User: The target is an archaeal DUF7352 domain-containing protein: MKIFKYELKITDYQSLYLFEGAKILHIAEQDGKLFLWALVNPVAKHSWTVKIRIVGKGDSFNDIEEFPDFLGTAIMRSGSLVFHVFANLETKKQ

The starting binder is a nanobody, numbered sequentially along its chain: QVQLQESGGGLVQAGGSLRLSCAASGSPIEIFPVGWYRQAPGKQREFVAISAGEETYYAGSVKGRFTISRDNAKNTVYLQMNSLEPEDTAVYYCNVNKPGRDYWGQGTQVTVSA

Predicted structure:
């Protein structure tokens, strides 16, 4: 197993394609960009889709039931930008 | 749908170099795991290299000699193969690992003579 880093685009919705069996570890800013770290098997034969929802401070989040899994909060630009990252991890099990 | 076409294979003497290319069409491959596998006659297909997210990973037998890279503007993945050995002789396959379905190219033959 290896720890891989994935850039997340700052957008409301996106999909991340991880190796089957991946475990999401952390969400953080690095060098002005938003990243996700995952523990992965880089020789897994299949991959999963992880659907990701990013919510800014004060933004509406009306579809929480579609993204029930909280991954973390990234604080960027010395605190002036705050992003909360959600996912639906149940779909990756299938 | 993704279609993959490998190229750049051929016959080379031991110690030589080759650069394989894998051109993708039908959809962008930037966001998916992409990699190289190889199969020698009578053997199972084996892992060579993978690129995913911000990372690359190599089989122990090729680490330090082979380099995977991408050109997303060309929707293309490369395998630079240096210090080739006869044991590297195989058909090399490009792979895009999408949920629900893997995509494979037709393969390109690499033959390394002593």
């Amino acid at each position: 197993m290896k720890i891989f880093k994935y850039e997340l685009k700052i957008t409301d919705y996106q999909s991340l394609y991880l190796f089957e069996g991946a475990k999401i570890l952390h969400i953080a800013e690095q060098d002005g960009k938003l990243f996700l770290w995952a523990l992965v098997n880089p020789v897994a034969k299949h991959s999963w889709t992880v659907k990701i929802r990013i919510v800014g401070k004060g933004d509406s989040f009306n579809d929480i039931e579609e993204f029930p899994d909280f991954l973390g909060t990234a604080i960027m630009r010395s605190g002036s930008l705050v992003f909360h990252v959600f996912a639906n991890l149940e779909t990756k099990k299938q | 749908q993704v279609q993959l076409q490998e190229s750049g294979g051929g016959l080379v003497q031991a110690g030589g170099s080759l650069r394989l290319s894998c051109a993708a069409s039908g959809s962008p491959i930037e966001i998916f795991p992409v990699g190289w596998y190889r199969q020698a006659p009578g053997k199972q297909r084996e892992f060579v290299a993978i690129s995913a997210g911000e990372e690359t990973y190599y089989a122990g037998s090729v680490k330090g000699r082979f380099t995977i890279s991408r050109d997303n503007a060309k929707n293309t993945v490369y395998l630079q193969m240096n210090s080739l050995e006869p044991e590297d002789t195989a058909v090399y396959y490009c792979n895009v690992n999408k949920p629900g379905r893997d995509y494979w190219g037709q393969g390109t033959q690499v033959t390394v003579s002593a």

Where does it sit?

Expert: The site includes target strand residues K2 to E7, Y17, F19, F35, S47 and T49, and the loop from P42 to H46. All structures and effects here come from comparing computed complexes, not from measurement. Each mutant is compared with the parent sequence, meaning the best design so far.

User: Binder P33 in CDR1 rests on target F19. In CDR2, A52 touches target F4 and F19, and Y57 touches target K2 and P42. Do P33R, A52K and Y57L together leave binding better or worse?

Expert: Far worse, as predicted, with no reliable pose. Two long cations may crowd the target's aromatic patch, but no single edit can be blamed.

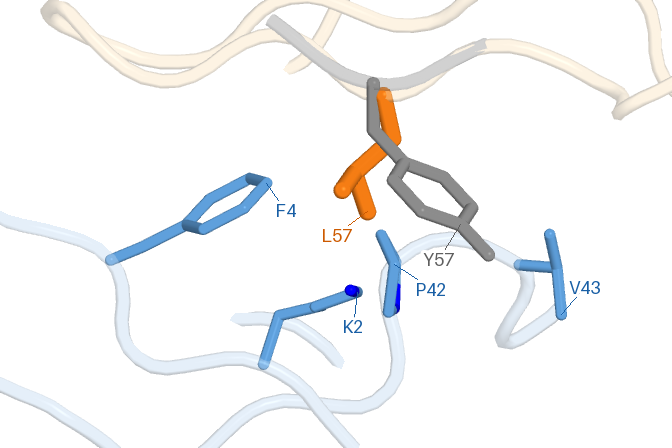
Y57L overlaid on the parent pose near target K2, F4, P42 and V43, with the old side chain gray, the new one orange and target residues blue. Throughout, dashed lines are the polar contacts of just the one model drawn; only those that persist from model to model count as bonds in the text.

User: E54 in CDR2 pairs backbones with target K5, touches target K5, Y6 and F35, and lies near target E7. Would E54L strengthen the grip?

Expert: Yes, it strengthens predicted binding and joins the parent sequence. Leucine keeps the backbone hydrogen bond and the contacts with target K5 and F35. It probably helps by removing repulsion from E7 while offering F35 a nonpolar neighbor.

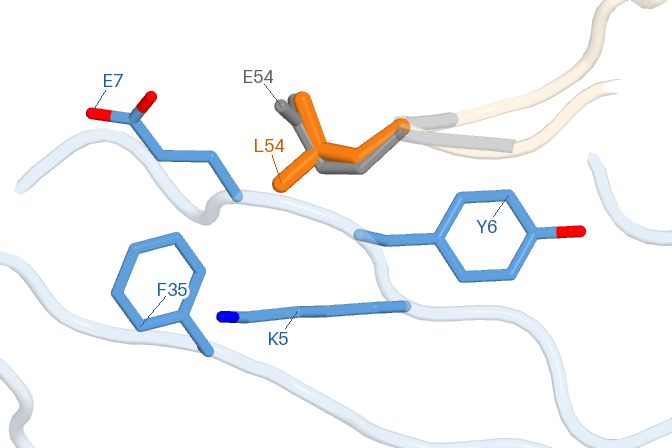
E54L beside target K5, Y6, E7 and F35.

User: Next door, E55 lies against target F4 and K5 and hydrogen-bonds to the K5 backbone. Is binding preserved with E55K?

Expert: No, predicted binding falls sharply, and no convincing pose emerges. Lysine cannot accept that hydrogen bond and brings positive charge near target K5, either of which may contribute.

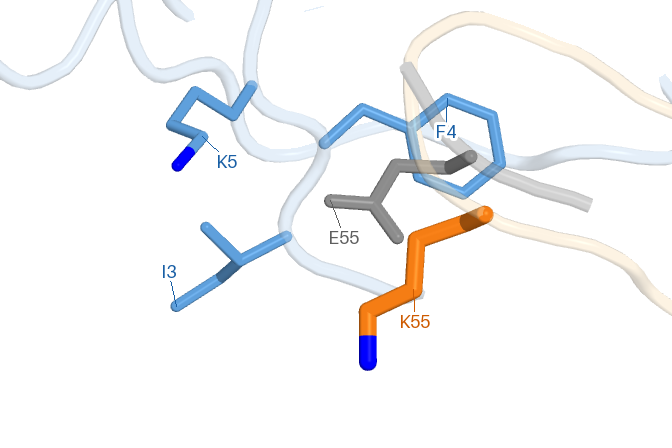
E55K beside target I3, F4 and K5.

User: N97 in CDR3 touches target H46 and hydrogen-bonds to target A44, K45 and S47. Would you expect N97V to destabilise the complex?

Expert: No, the complex is likely stabilised, and the edit is carried forward. Valine loses the side-chain hydrogen bonds but packs against target H46 and S47, keeping a backbone bond to S47. Binder K98 gains backbone pairing with S47, while binder P99 leaves target W48 and T49. The loop may simply settle better against this strand.

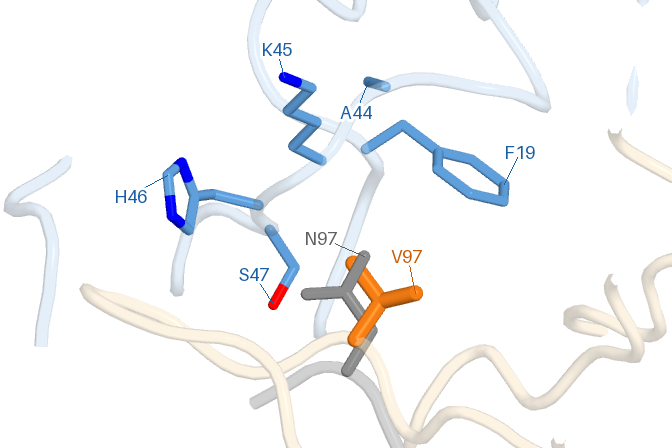
N97V beside target F19 and A44 to S47.

User: From that valine against target H46 and S47, is V97K better or worse?

Expert: Neither; predicted binding looks about equal, so valine stays. Lysine reaches target F19 and the K45 backbone, but binder K98 and P99 lose their contacts with target S47. The gains and losses may cancel.

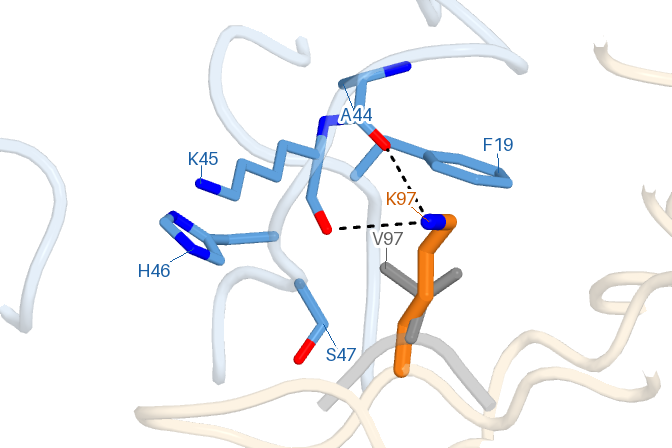
V97K beside target F19 and A44 to S47.

User: P33 sits on target F19. In CDR3, P99 sits on target Y17 and S47, and D102 grazes target K45 and H46. Would P33F, P99I and D102Q tighten the grip?

Expert: No, the predicted grip is much weaker, with no dependable pose. Replacing two prolines could reshape both loops, though the edits cannot be separated.

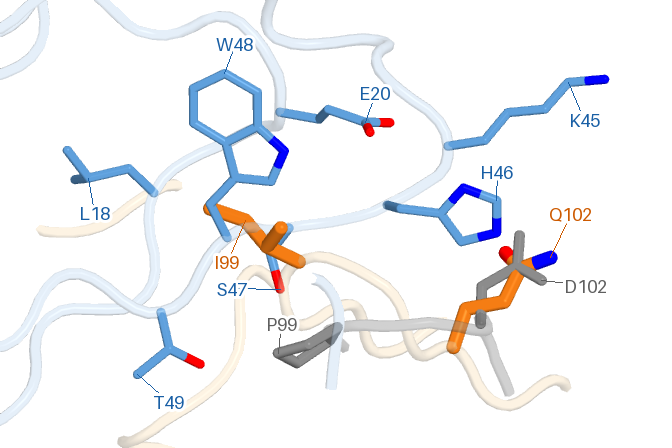
P99I and D102Q overlaid on the parent pose near target L18, E20 and K45 to T49.

User: Does binding survive P99T alone, at that contact with target Y17 and S47?

Expert: No, it is predicted to drop steeply, leaving the pose uncertain. Proline's ring restricts the backbone, so it may hold CDR3 in a shape that threonine cannot maintain.

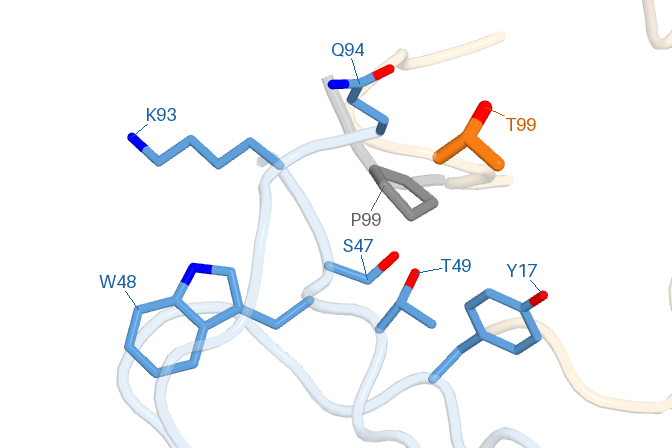
P99T overlaid on the parent pose near target Y17, S47 to T49, K93 and Q94.

User: G100 in CDR3 only brushes target H46. Would G100A destabilise the complex?

Expert: Yes, it is likely destabilised. Alanine still just brushes H46, while binder P99 trades its packing on target S47 for a backbone hydrogen bond to H46. That suggests a loop shift, but the contacts do not clearly explain the loss.

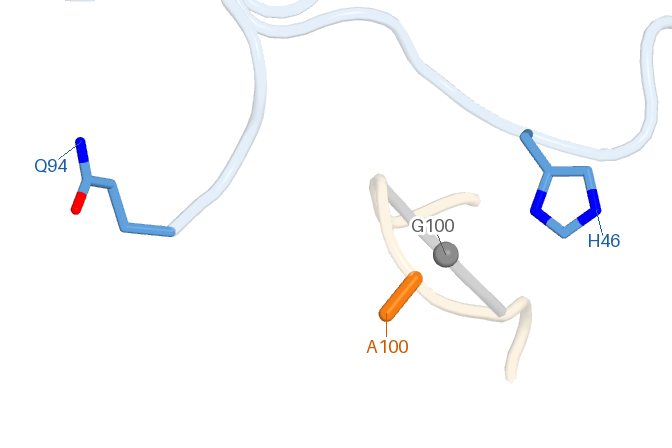
G100A beside target H46 and Q94.

User: I31 in CDR1 leans on target Y17. Tell me whether I31P is better or worse.

Expert: Neither, in the prediction, so isoleucine stays. Proline also packs against Y17, suggesting that either nonpolar side chain serves.

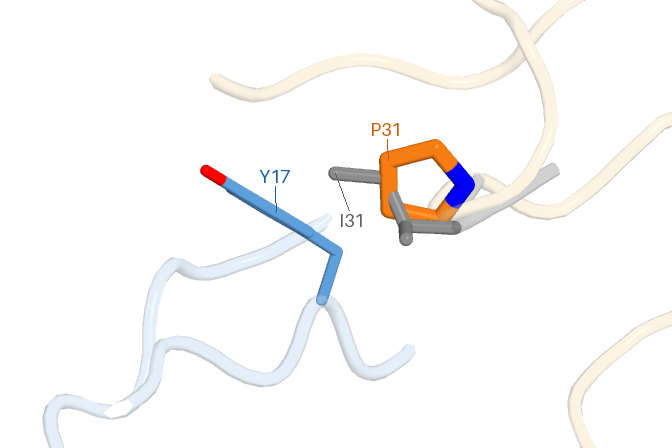
I31P beside target Y17.

User: F32 in CDR1 touches target Y17, E55 touches target F4 and K5, and V97 touches target H46 and S47. Would F32N, E55R and V97I strengthen binding?

Expert: No, predicted binding is far weaker, and no pose is trustworthy. Arginine at 55 echoes the lysine mutant, but losing the ring at 32 or enlarging 97 could also matter.

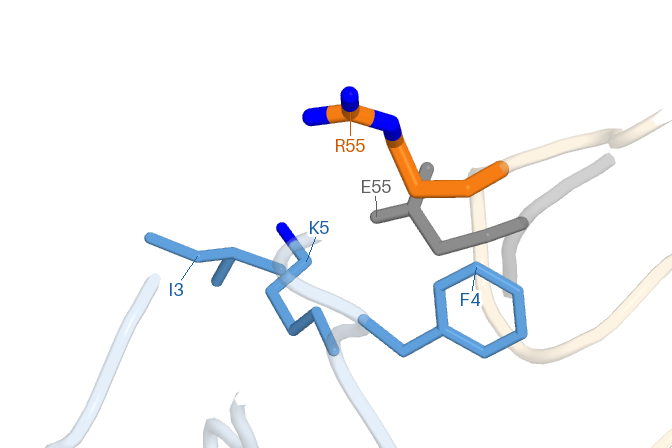
E55R beside target I3, F4 and K5.

User: I31 contacts target Y17, P33 contacts target F19, and G53 in CDR2 skims target K5 and Y6. Is binding preserved with I31E, P33L and G53D?

Expert: No, it is predicted to be greatly reduced, without a reliable pose. Two acids near aromatic surfaces and a lost proline are all plausible causes, none tested alone.

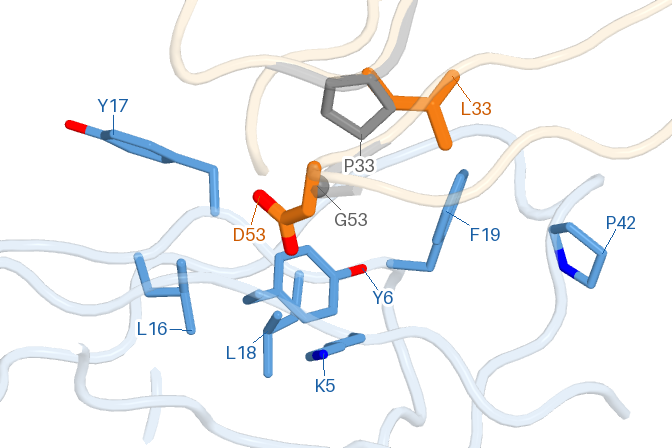
P33L and G53D overlaid on the parent pose near target K5, Y6, L16 to F19 and P42.

User: Back at E55, with its contacts to target F4 and K5, would E55Y destabilise the complex?

Expert: Yes, it is likely destabilised severely, with no clear pose. Tyrosine is neutral, so added positive charge cannot explain every loss here. Glutamate's size and negative charge probably both suit this spot.

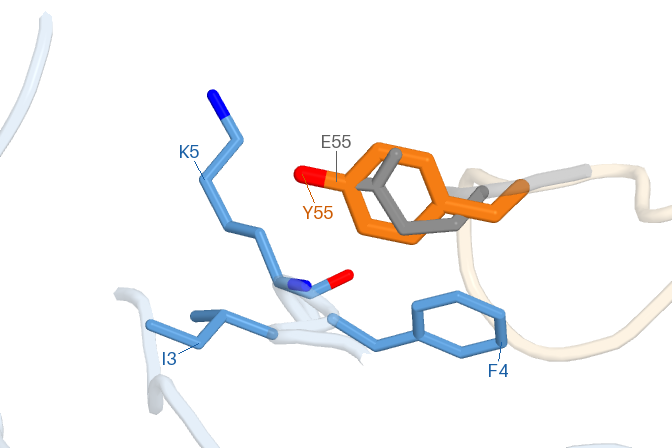
E55Y beside target I3, F4 and K5.

User: Y57 touches target K2, F4 and P42. V97 touches target H46 and S47, and K98 pairs backbones with target S47. Are Y57D, V97K and K98M together better or worse?

Expert: Better, by prediction, and all three enter the parent sequence. D57 forms a salt bridge with target K2 and still touches F4. K97 spans target F19 and A44 to H46, hydrogen-bonding to the A44 backbone and S47, while M98 keeps the backbone pairing.

Binder D102 now packs against target K45 and H46, and binder P33 gains the target S47 contact that P99 loses. The salt bridge is a plausible contributor, but V97K alone was neutral and neither other edit is isolated.

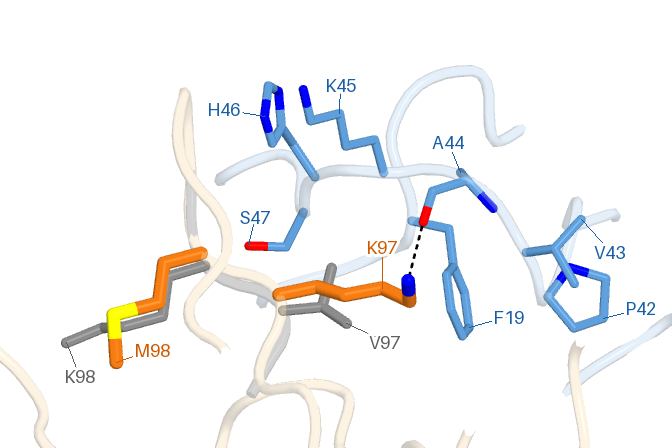
V97K and K98M beside target F19 and P42 to S47.

User: F32 rests against target Y17. Would F32W improve the grip?

Expert: No, predicted binding stays roughly level, and phenylalanine remains. Tryptophan touches Y17 while binder P99 stops doing so, so the larger ring may only redistribute the packing.

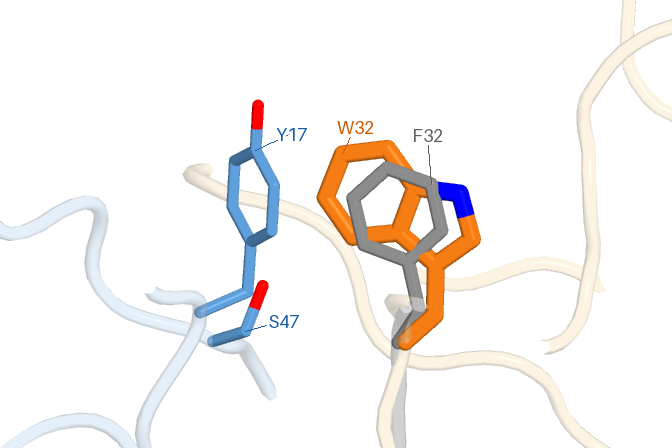
F32W beside target Y17 and S47.

User: G100 now grazes target H46 and S47. Is binding preserved with G100R?

Expert: Yes, essentially preserved in the prediction, though the edit is not kept. Arginine only skims target H46 and Q94, and binder D102 loses its packing on H46. Alanine hurt in an earlier parent sequence, so no simple size rule fits this position.

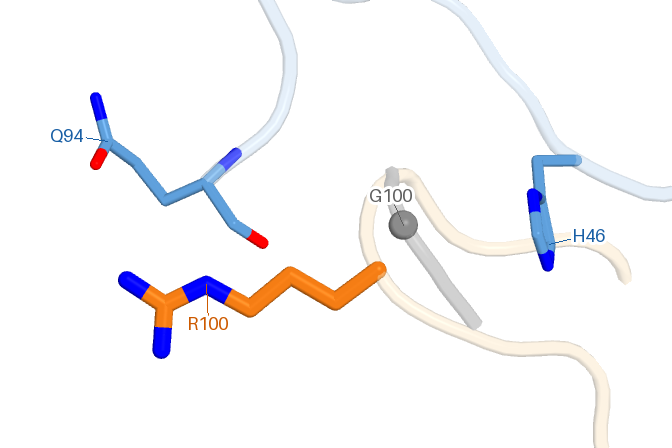
G100R beside target H46 and Q94.

User: A52 nestles against target F4 and F19. Would A52G destabilise the complex?

Expert: No, stability likely stays the same, and alanine is retained. Glycine makes only faint contact with target F4, Y6 and F19, and binder E55 loses its hydrogen bond to the target K5 backbone. That bond alone therefore seems insufficient to explain why E55 matters.

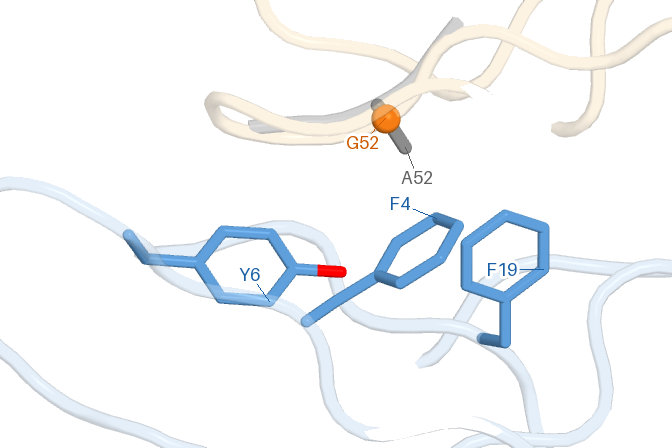
A52G beside target F4, Y6 and F19.

User: P99 touches target Y17, G100 grazes target H46 and S47, and D102 touches target K45 and H46. Are P99K, G100L and D102S better or worse?

Expert: Worse, as predicted. K99 only brushes target S47 and T49, and L100 makes no lasting contact. New hydrogen bonds, from S102 to the target K45 backbone and from binder M98 to target S47, apparently do not compensate. Losing the proline may contribute, but it is not isolated here.

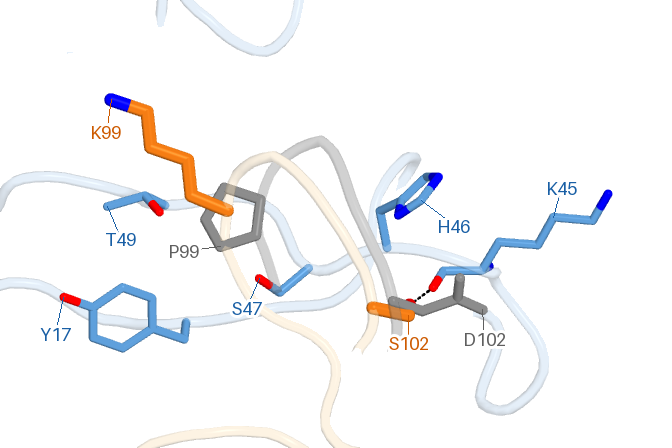
P99K and D102S beside target Y17, K45 to S47 and T49.

User: R101 in CDR3 has only slight contact with target H46. Would R101H strengthen binding?

Expert: No, predicted binding is about unchanged, so arginine stays. Histidine is just as peripheral, which probably explains the indifference.

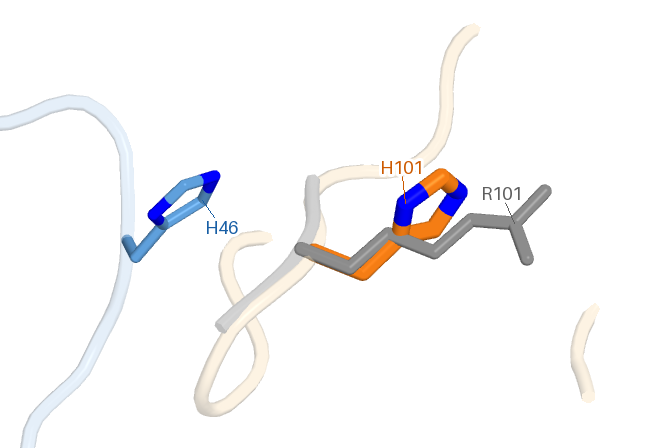
R101H beside target H46.

User: Which design comes out best?

Expert: The one carrying E54L, Y57D, N97K and K98M, with a confidently modelled interface and far better predicted binding than the start: QVQLQESGGGLVQAGGSLRLSCAASGSPIEIFPVGWYRQAPGKQREFVAISAGLETDYAGSVKGRFTISRDNAKNTVYLQMNSLEPEDTAVYYCNVKMPGRDYWGQGTQVTVSA

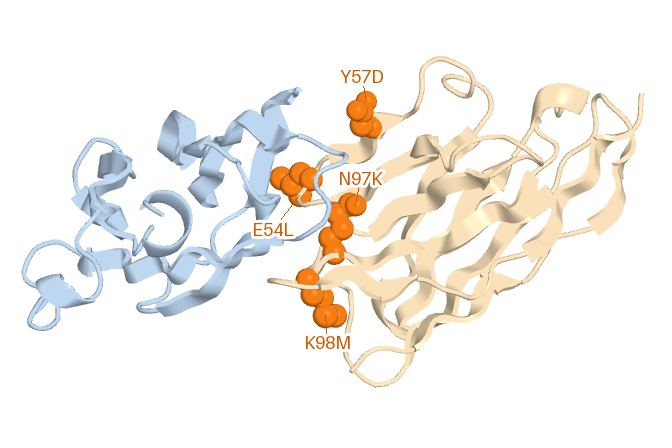
The final complex, with the target pale blue, the binder pale orange and the side chains that differ from the start as orange spheres.

User: What does this target want from a binder?

Expert: The predictions favor backbone pairing at two places, binder 54 with target K5 and binder 98 with target S47. Along the first strand, they favor nonpolar leucine at 54, near target F35 and E7, and glutamate at 55. Aspartate at 57 complements target K2, although its benefit appears only in combination.

Nonpolar side chains cover the target's exposed aromatics: binder I31, F32 and P99 on Y17, and binder P33, I50 and A52 on F19. Binder framework residue F47 rests on target V43. At 97, valine or lysine suits the target loop leading into S47. Proline at 31, tryptophan at 32, glycine at 52 and histidine at 101 are each tolerated without gain.

The predictions argue against an acid at 54, replacing E55 or P99, and alanine at 100. Keeping P33 is also prudent, since every mutant that changes it fares far worse, though always alongside other edits.